# Designing a helical minibinder against Alba

An exposed hydrophobic patch on a pair of helices poses an awkward chemical problem. A binder has to cover the greasy side chains closely enough to exclude water, while leaving the polar groups around them with partners or solvent. The target here, the DNA/RNA-binding protein Alba from Sulfolobus acidocaldarius, presented such a site. All structures and outcomes below came from computed predictions, and no affinity was measured.

Target sequence: MSSGATPSNVVLVGKKPVMNYVLAALTLLNQGVSEITIKARGRAISKAVDTVEIVRNRFLPDKIEVKEIRIGSQVVTSQDGRQSRVSTIEIGIRKKA

Starting binder, 64 residues: SPEELRRMRREYKRLFDRSAEIMEEVRRLKREGREEEARRTFRAFQRLLAHTVRFAAEIDEAAQ

The two are predicted to dock like this:
Amino acid sequence: MSSGATPSNVVLVGKKPVMNYVLAALTLLNQGVSEITIKARGRAISKAVDTVEIVRNRFLPDKIEVKEIRIGSQVVTSQDGRQSRVSTIEIGIRKKA
Amino acid sequence: SPEELRRMRREYKRLFDRSAEIMEEVRRLKREGREEEARRTFRAFQRLLAHTVRFAAEIDEAAQ
């Protein structure tokens, strides 16, 4: 069973300011969740990395490790049937013991 | 205006730094086993950070 798609411990990074996603991540981590996944695609990928780095370096120094980074792509089909490939990232972070 | 944008960015930095300080306090309280105080302090952190997020959106709009 795939573990990467659980909505309750996933932060999907989109168009909002980066600190929205930082707040979401910190809220989950404070609620007792030990591991979360930060996901993004396309232009949002840089913001996903920023989110992880702000959480790890500015708010929870020495408390968070990057468990795993997965990169990939997906094909997106527009209304006119044209296809394009969009880059994806999934960054797993967890509390240190 | 450039002057207003610089002032907004200074205020954003102040809000951000304050929120990071509050988060340090949350961590200290948890280390000391003071869970109720940590929860109250985390709620204060949440409120301040939510305000900081809204302010960041204003800066982004002003910078366009």
């Amino acid at each position: 069973m795939s573990s990467g798609a659980t909505p309750s411990n996933v932060v999907l990074v989109g168009k909002k300011p980066v600190m929205n996603y930082v707040l979401a991540a910190l809220t989950l981590l404070n609620q007792g969740v030990s591991e979360i996944t930060i996901k993004a695609r396309g232009r949002a990928i840089s913001k996903a990395v920023d989110t992880v780095e702000i959480v790890r370096n500015r708010f929870l120094p020495d408390k968070i490790e990057v468990k795993e980074i997965r990169i990939g792509s997906q094909v997106v089909t527009s209304q006119d049937g044209r296809q394009s490939r969009v880059s994806t990232i999934e960054i797993g972070i967890r509390k240190k013991a | 205006s450039p002057e207003e944008l610089r002032r907004m960015r200074r205020e954003y930095k102040r809000l951000f730094d304050r929120s990071a300080e509050i988060m340090e306090e949350v961590r200290r309280l948890k280390r000391e086993g003071r869970e109720e105080e940590a929860r109250r302090t985390f709620r204060a952190f949440q409120r301040l950070l939510a305000h900081t997020v809204r302010f960041a959106a204003e800066i982004d709009e002003a910078a366009q």

Alba's patch included Met19, Val22, Leu23 and Leu26 on one helix and Phe59 on another, bordered by Lys16, Asn20, Thr27, Asn30 and Arg58. The starting binder covered it with Phe16 and Met23 from helix 1 and Phe42, Phe45, Leu49 and Val53 from helix 2. Each candidate was made from, and compared with, the current lead, meaning the best design up to that point.

## 1. Ser19Tyr, Arg27Leu and Asp60Ile

The set Ser19Tyr, Arg27Leu and Asp60Ile was predicted to underperform the current lead, the starting design. On helix 1, Arg27 had hydrogen-bonded to the backbone of Alba's Phe59 and lain against its Leu60, Pro61 and Lys63. Binder Ser19 had only grazed Alba's Phe59, and Asp60 on helix 2 had no consistent partner.

The mutant could not be placed reliably on Alba. A leucine side chain cannot donate arginine's hydrogen bond, which may have mattered, but the three effects were inseparable.

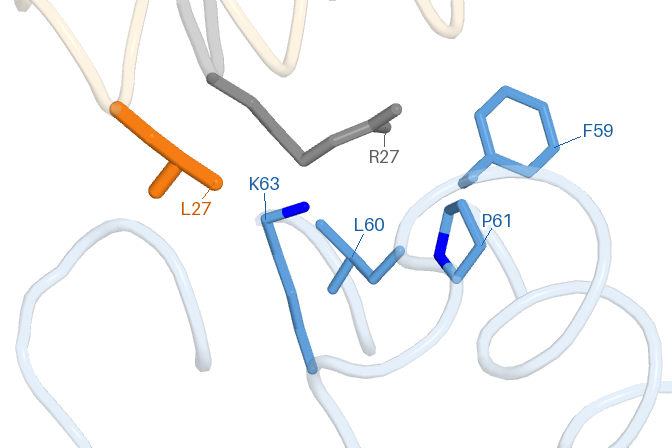
Arg27Leu, with the old side chain in gray, the new one in orange, and Alba's Phe59, Leu60, Pro61 and Lys63 in blue. Here and below, any dashes link polar atoms that lie close in one sampled model; the text goes by what most predictions agree on, which may be fewer bonds.

## 2. Glu35Phe

As I read the prediction, Glu35Phe was a non-event for binding. Neither side chain at this helix 2 position made steady contact with Alba, so the ring presumably had no target surface to bury. Contacts shifted elsewhere without net benefit, and the mutation was not kept.

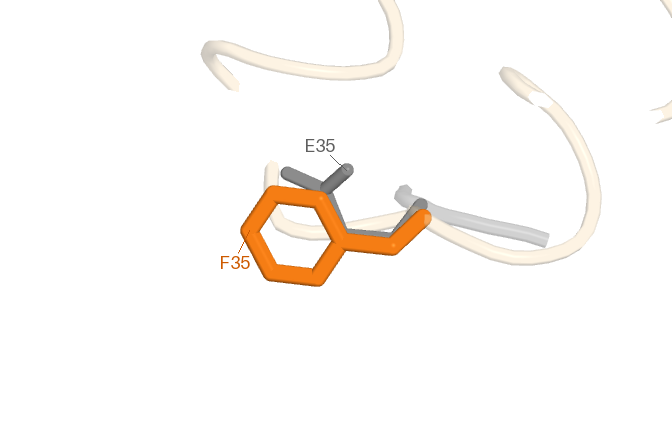
Glu35Phe, with no Alba residue close enough to be drawn.

## 3. Phe42Tyr

Per the model, Phe42Tyr probably impaired recognition of Alba. The phenylalanine on helix 2 had rested against the target's Leu26, Thr27 and Asn30, whereas the tyrosine version gave no trustworthy complex. Tyrosine adds only a hydroxyl, but on a rigid ring that group may have been hard to accommodate. The starting design remained the current lead.

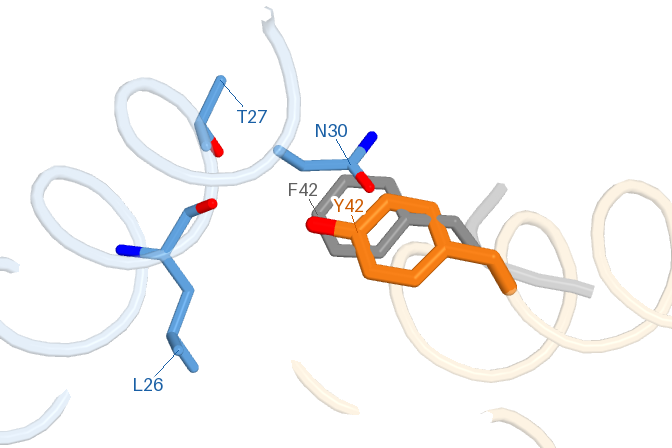
Phe42Tyr beside Alba's Leu26, Thr27 and Asn30.

## 4. Tyr12Val, Ser19Phe and Met23Gly

Together, Tyr12Val, Ser19Phe and Met23Gly, all on helix 1, fell below the current lead in the prediction. Binder Tyr12 and Ser19 had merely brushed Alba's Met19 and Phe59, respectively, while Met23 had covered the target's Phe59 and Leu60.

No dependable arrangement emerged, and the set was dropped. Glycine was a plausible culprit because it removes a packing side chain and tends to destabilize helices, although it was never tested alone.

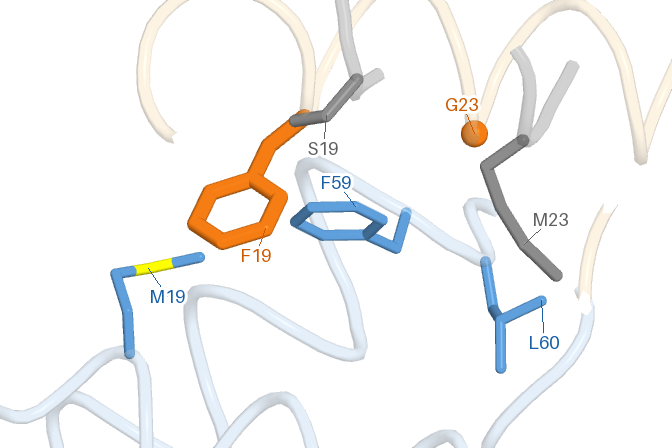
Ser19Phe and Met23Gly near Alba's Met19, Phe59 and Leu60.

## 5. Ile22Leu

To my eye, Ile22Leu left predicted binding about where it was. Neither isomer engaged Alba consistently from this helix 1 position. Elsewhere, new packing, including binder Tyr12 against Alba's Met19, may have offset losses such as the salt bridge from binder Asp17 to Alba's Arg58. Isoleucine stayed.

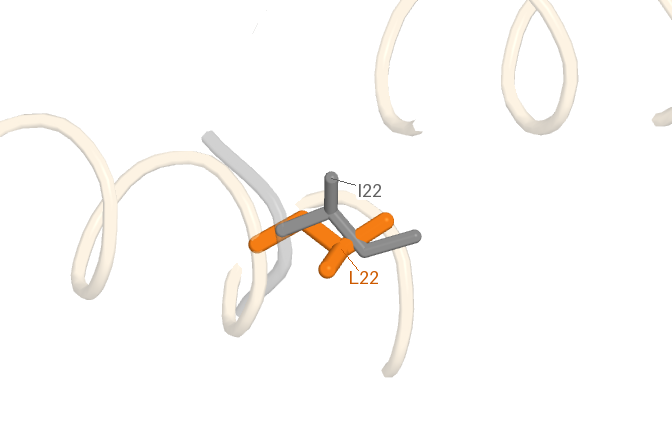
Ile22Leu, with no target residue near enough to show.

## 6. Gln46Glu

The model suggested that Gln46Glu probably weakened recognition. Gln46 on helix 2 had leaned on Alba's Leu23 and hydrogen-bonded to its Thr27, but the mutant's placement was too uncertain to assign contacts. Glutamate has nearly the same shape, yet it lacks the amide's hydrogen-bond donor and carries a charge that is costly to bury. Either difference could have hurt, and glutamine was retained.

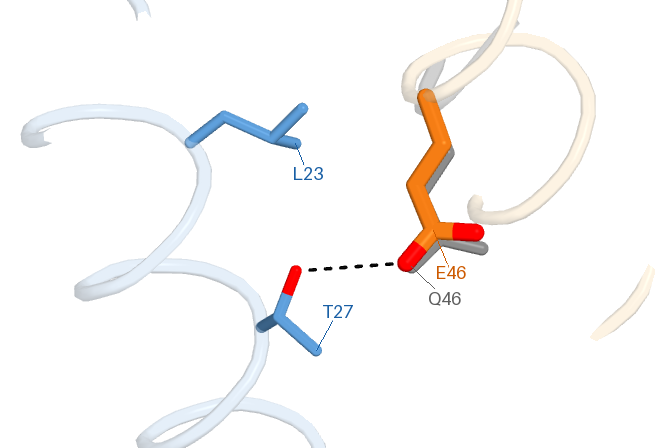
Gln46Glu beside Alba's Leu23 and Thr27.

## 7. Leu49Tyr

Leu49Tyr was computed to outperform the current lead. Leucine on helix 2 had contacted Alba's Met19 and Leu23. Tyrosine kept those partners, reached the target's Val22 and Phe59, and hydrogen-bonded to the backbone of its Met19.

The ring apparently spanned more of the patch while finding a partner for its hydroxyl. Some contacts disappeared, including the hydrogen bond from binder Gln46 to Alba's Thr27, but this candidate became the current lead.

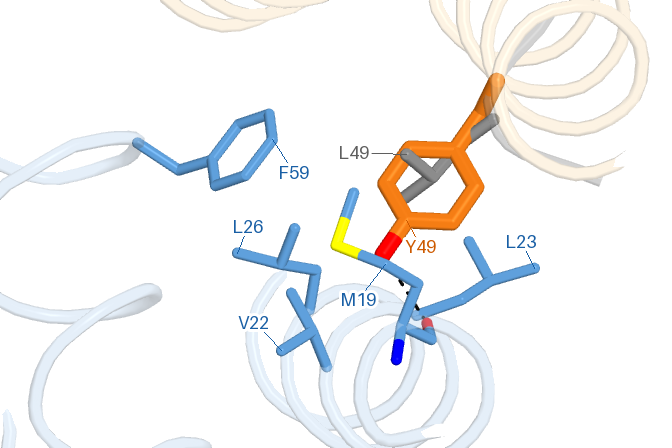
Leu49Tyr among Alba's Met19, Val22, Leu23, Leu26 and Phe59.

## 8. Ser19Leu

The way I see it, Ser19Leu was a gain for predicted binding. Where serine on helix 1 had scarcely reached Alba's Phe59, leucine settled against it, plausibly burying more of the aromatic ring. Binder Phe45 also gained contact with Alba's Leu23, while Tyr49 lost the target's Val22.

Tyrosine and phenylalanine had appeared at binder position 19 only alongside other mutations, so those candidates did not establish a size limit. Leu19 joined Tyr49 in the current lead.

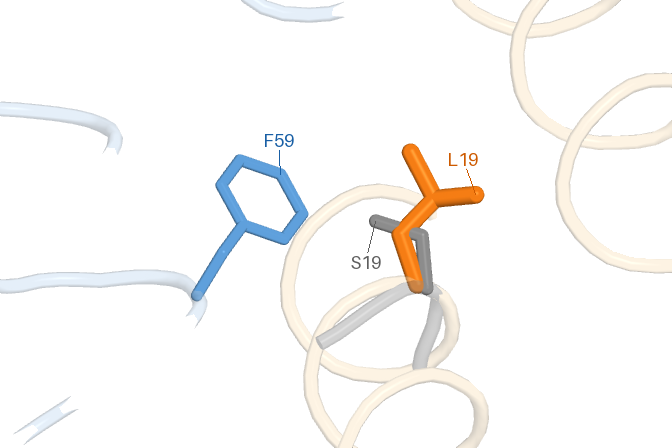
Ser19Leu beside Alba's Phe59.

## 9. Tyr49Leu

Per the model, the reversion Tyr49Leu probably impaired recognition, and by a large margin. In the current lead, Tyr49 had nestled against Alba's Met19 and Leu23 and hydrogen-bonded to their backbones. With leucine, no convincing complex formed in the prediction. This suggested that the arrangement relied on tyrosine's reach or its hydroxyl, and Tyr49 stayed.

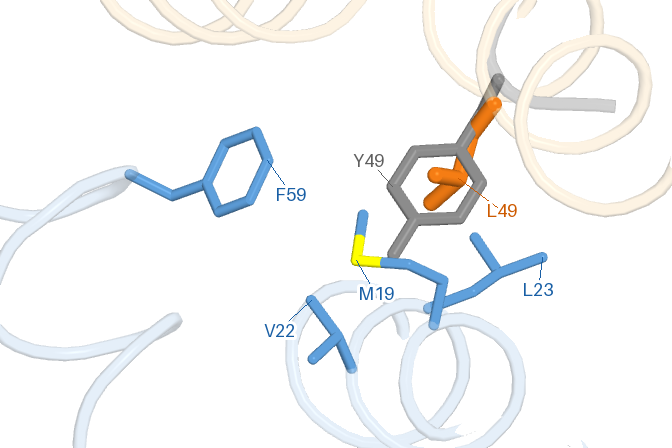
Tyr49Leu with Alba's Met19, Val22, Leu23 and Phe59.

## 10. Tyr49Val

Tyr49Val underperformed the current lead in the calculation and was set aside. Valine still touched Alba's Met19 and Leu23 but could not supply the hydrogen bonds to their backbones. New packing elsewhere, such as binder Phe42 on Alba's Leu26, apparently did not compensate. The contacts did not explain why valine cost less than leucine had.

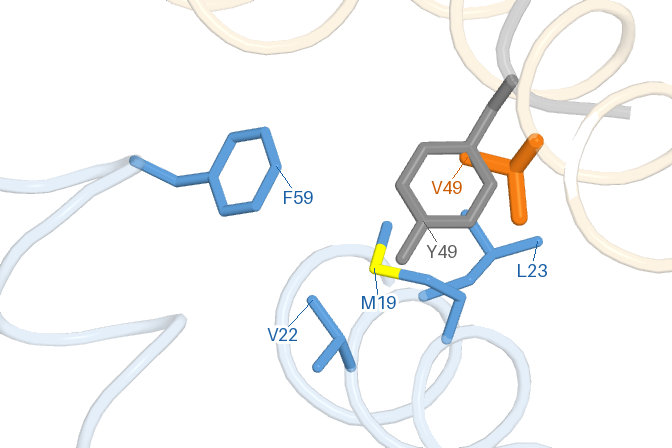
Tyr49Val with Alba's Met19, Val22, Leu23 and Phe59.

## 11. Tyr12Phe, Phe42Lys and Tyr49Leu

On my reading, Tyr12Phe, Phe42Lys and Tyr49Leu together were a large gain for predicted binding. The binder shifted on Alba. Whereas Tyr12 had only skimmed the target's Met19, Phe12 lay against its Met19, Asn20 and Leu23. Binder Phe42 had covered Alba's Thr27 and Asn30, but Lys42 hardly reached Asn30. Leu49 gave up tyrosine's hydrogen bonds and moved to Alba's Leu26 and Asn30.

Helix 1 appeared to take over the area that Tyr49 had occupied, with Lys13 meeting Alba's Met19 and Phe16 gaining its Val22 and Leu23. That could explain why Tyr49Leu, so damaging alone, was acceptable here: the leucine faced different neighbors. No single mutation could be credited, and all three passed into the current lead.

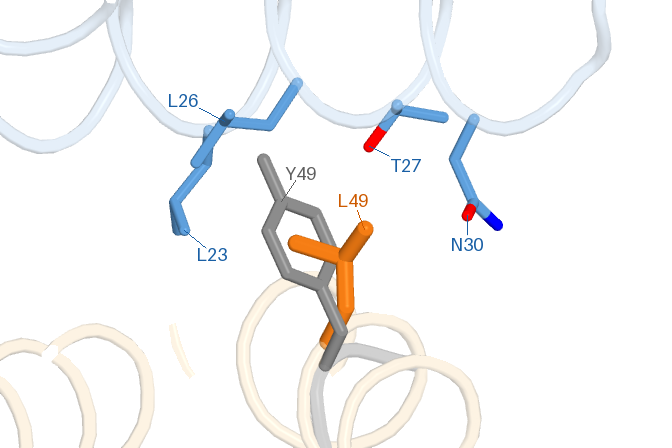
Tyr49Leu, with the old binder laid onto the new pose, near Alba's Leu23, Leu26, Thr27 and Asn30.

## 12. Arg9Glu, Lys13Leu and Asp60Glu

According to the model, Arg9Glu, Lys13Leu and Asp60Glu probably harmed recognition severely. On helix 1, position 9 had no stable target contact before or after, and Leu13 touched Alba's Met19 as lysine had. On helix 2, Glu60 preserved aspartate's salt bridge to Alba's Lys16, packed against that lysine and hydrogen-bonded to the target's Asn20.

Elsewhere, binder Phe12 lost Alba's Asn20, Phe45 lost its Phe59, and Gln46 lost a hydrogen bond to its Asn30. These losses may have outweighed the local gains, though the responsible mutation was unclear. None was kept.

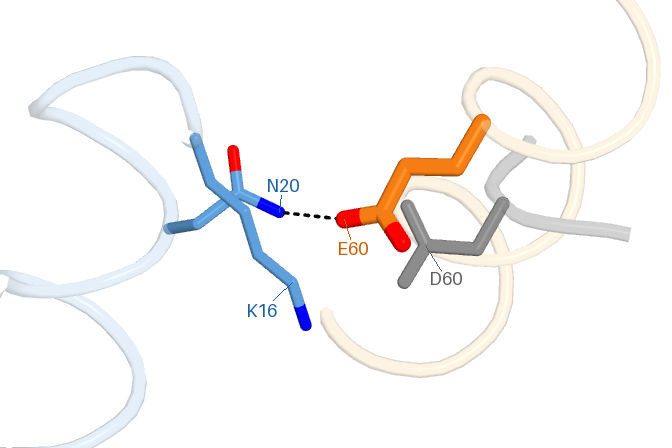
Asp60Glu beside Alba's Lys16 and Asn20.

## 13. Lys13Glu

Lys13Glu was predicted to trail the current lead. Glutamate still lay against Alba's Met19, but binder Val53 lost contact with the target's Leu23. Lysine's long hydrocarbon stem can cover a methionine while holding its charge out in water, and the shorter, oppositely charged glutamate may have done this less well. Lysine was retained.

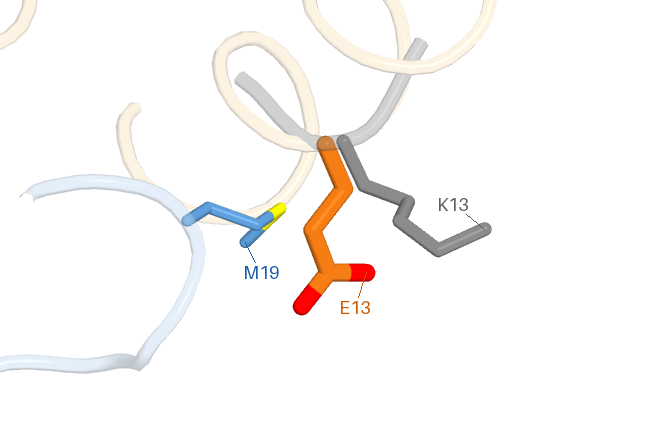
Lys13Glu beside Alba's Met19.

## 14. Lys13Asn

As I see it, Lys13Asn was a large loss for modelled binding. Asparagine made only glancing contact with Alba's Met19, while binder Phe12 and Val53 lost the target's Asn20 and Leu23, respectively. A new hydrogen bond from binder Arg27 to the backbone of Alba's Arg58 did not rescue the candidate.

Asparagine is shorter and less suited to helices than lysine or glutamate, which could explain the steeper drop. Touching Alba's Met19 was no guarantee, however, since Leu13 had done so in candidate 12.

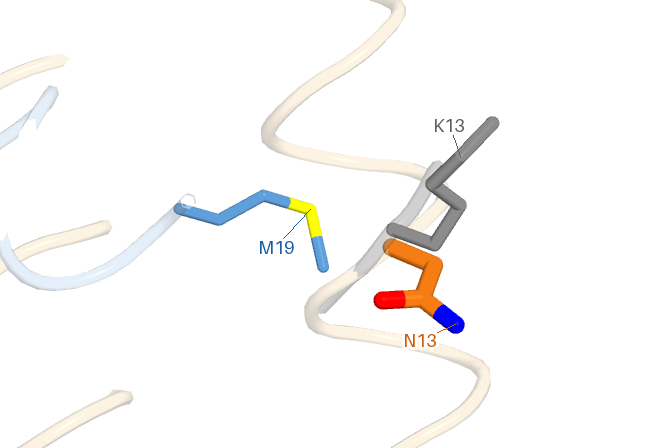
Lys13Asn beside Alba's Met19.

## What Alba wanted from a binder

The best design was candidate 11, which carried Tyr12Phe, Ser19Leu and Phe42Lys, with position 49 back at its original leucine. Its predicted binding was far better than that of the starting design, and its interface was modelled with confidence.

Final binder: SPEELRRMRREFKRLFDRLAEIMEEVRRLKREGREEEARRTKRAFQRLLAHTVRFAAEIDEAAQ

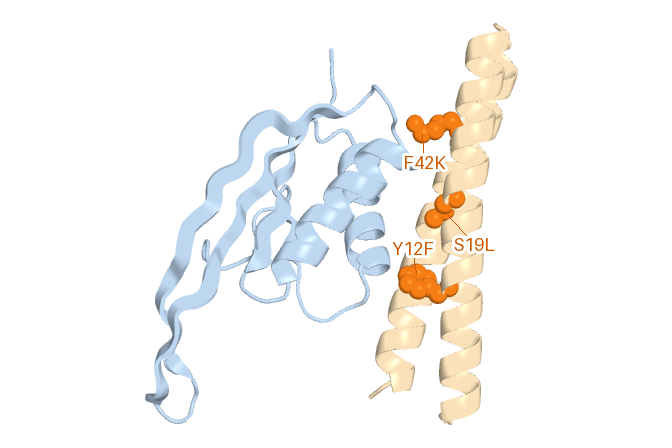
The final complex, with Alba in pale blue, the binder in pale orange, and side chains that differ from the start as orange spheres.

The predictions favored a broad hydrophobic face. Aromatic Phe12 and Phe16 covered the region around Alba's Met19 and Leu23, helped by the long stem of Lys13. Binder Phe16, Leu19, Ala20 and Phe45 surrounded Alba's Phe59, while Leu49 met its Leu26, and Thr52 and Val53 met its Leu23. At the rim, the favored design offered complementary polar groups: acidic Asp17 and Asp60 for Alba's Arg58 and Lys16, Arg27 for the backbone of its Phe59, and Gln46 for its Asn30.

The predictions argued against glutamate or asparagine at binder position 13 in the final pose. In the earlier pose they disfavored Tyr42, Glu46 and an aliphatic replacement for Tyr49, and the mutations at noncontacting positions 22 and 35 brought no benefit. The favored side chain could depend on how the binder sat: position 49 did best as tyrosine when it faced Alba's Met19 and Leu23, while leucine served once it faced Leu26 and Asn30.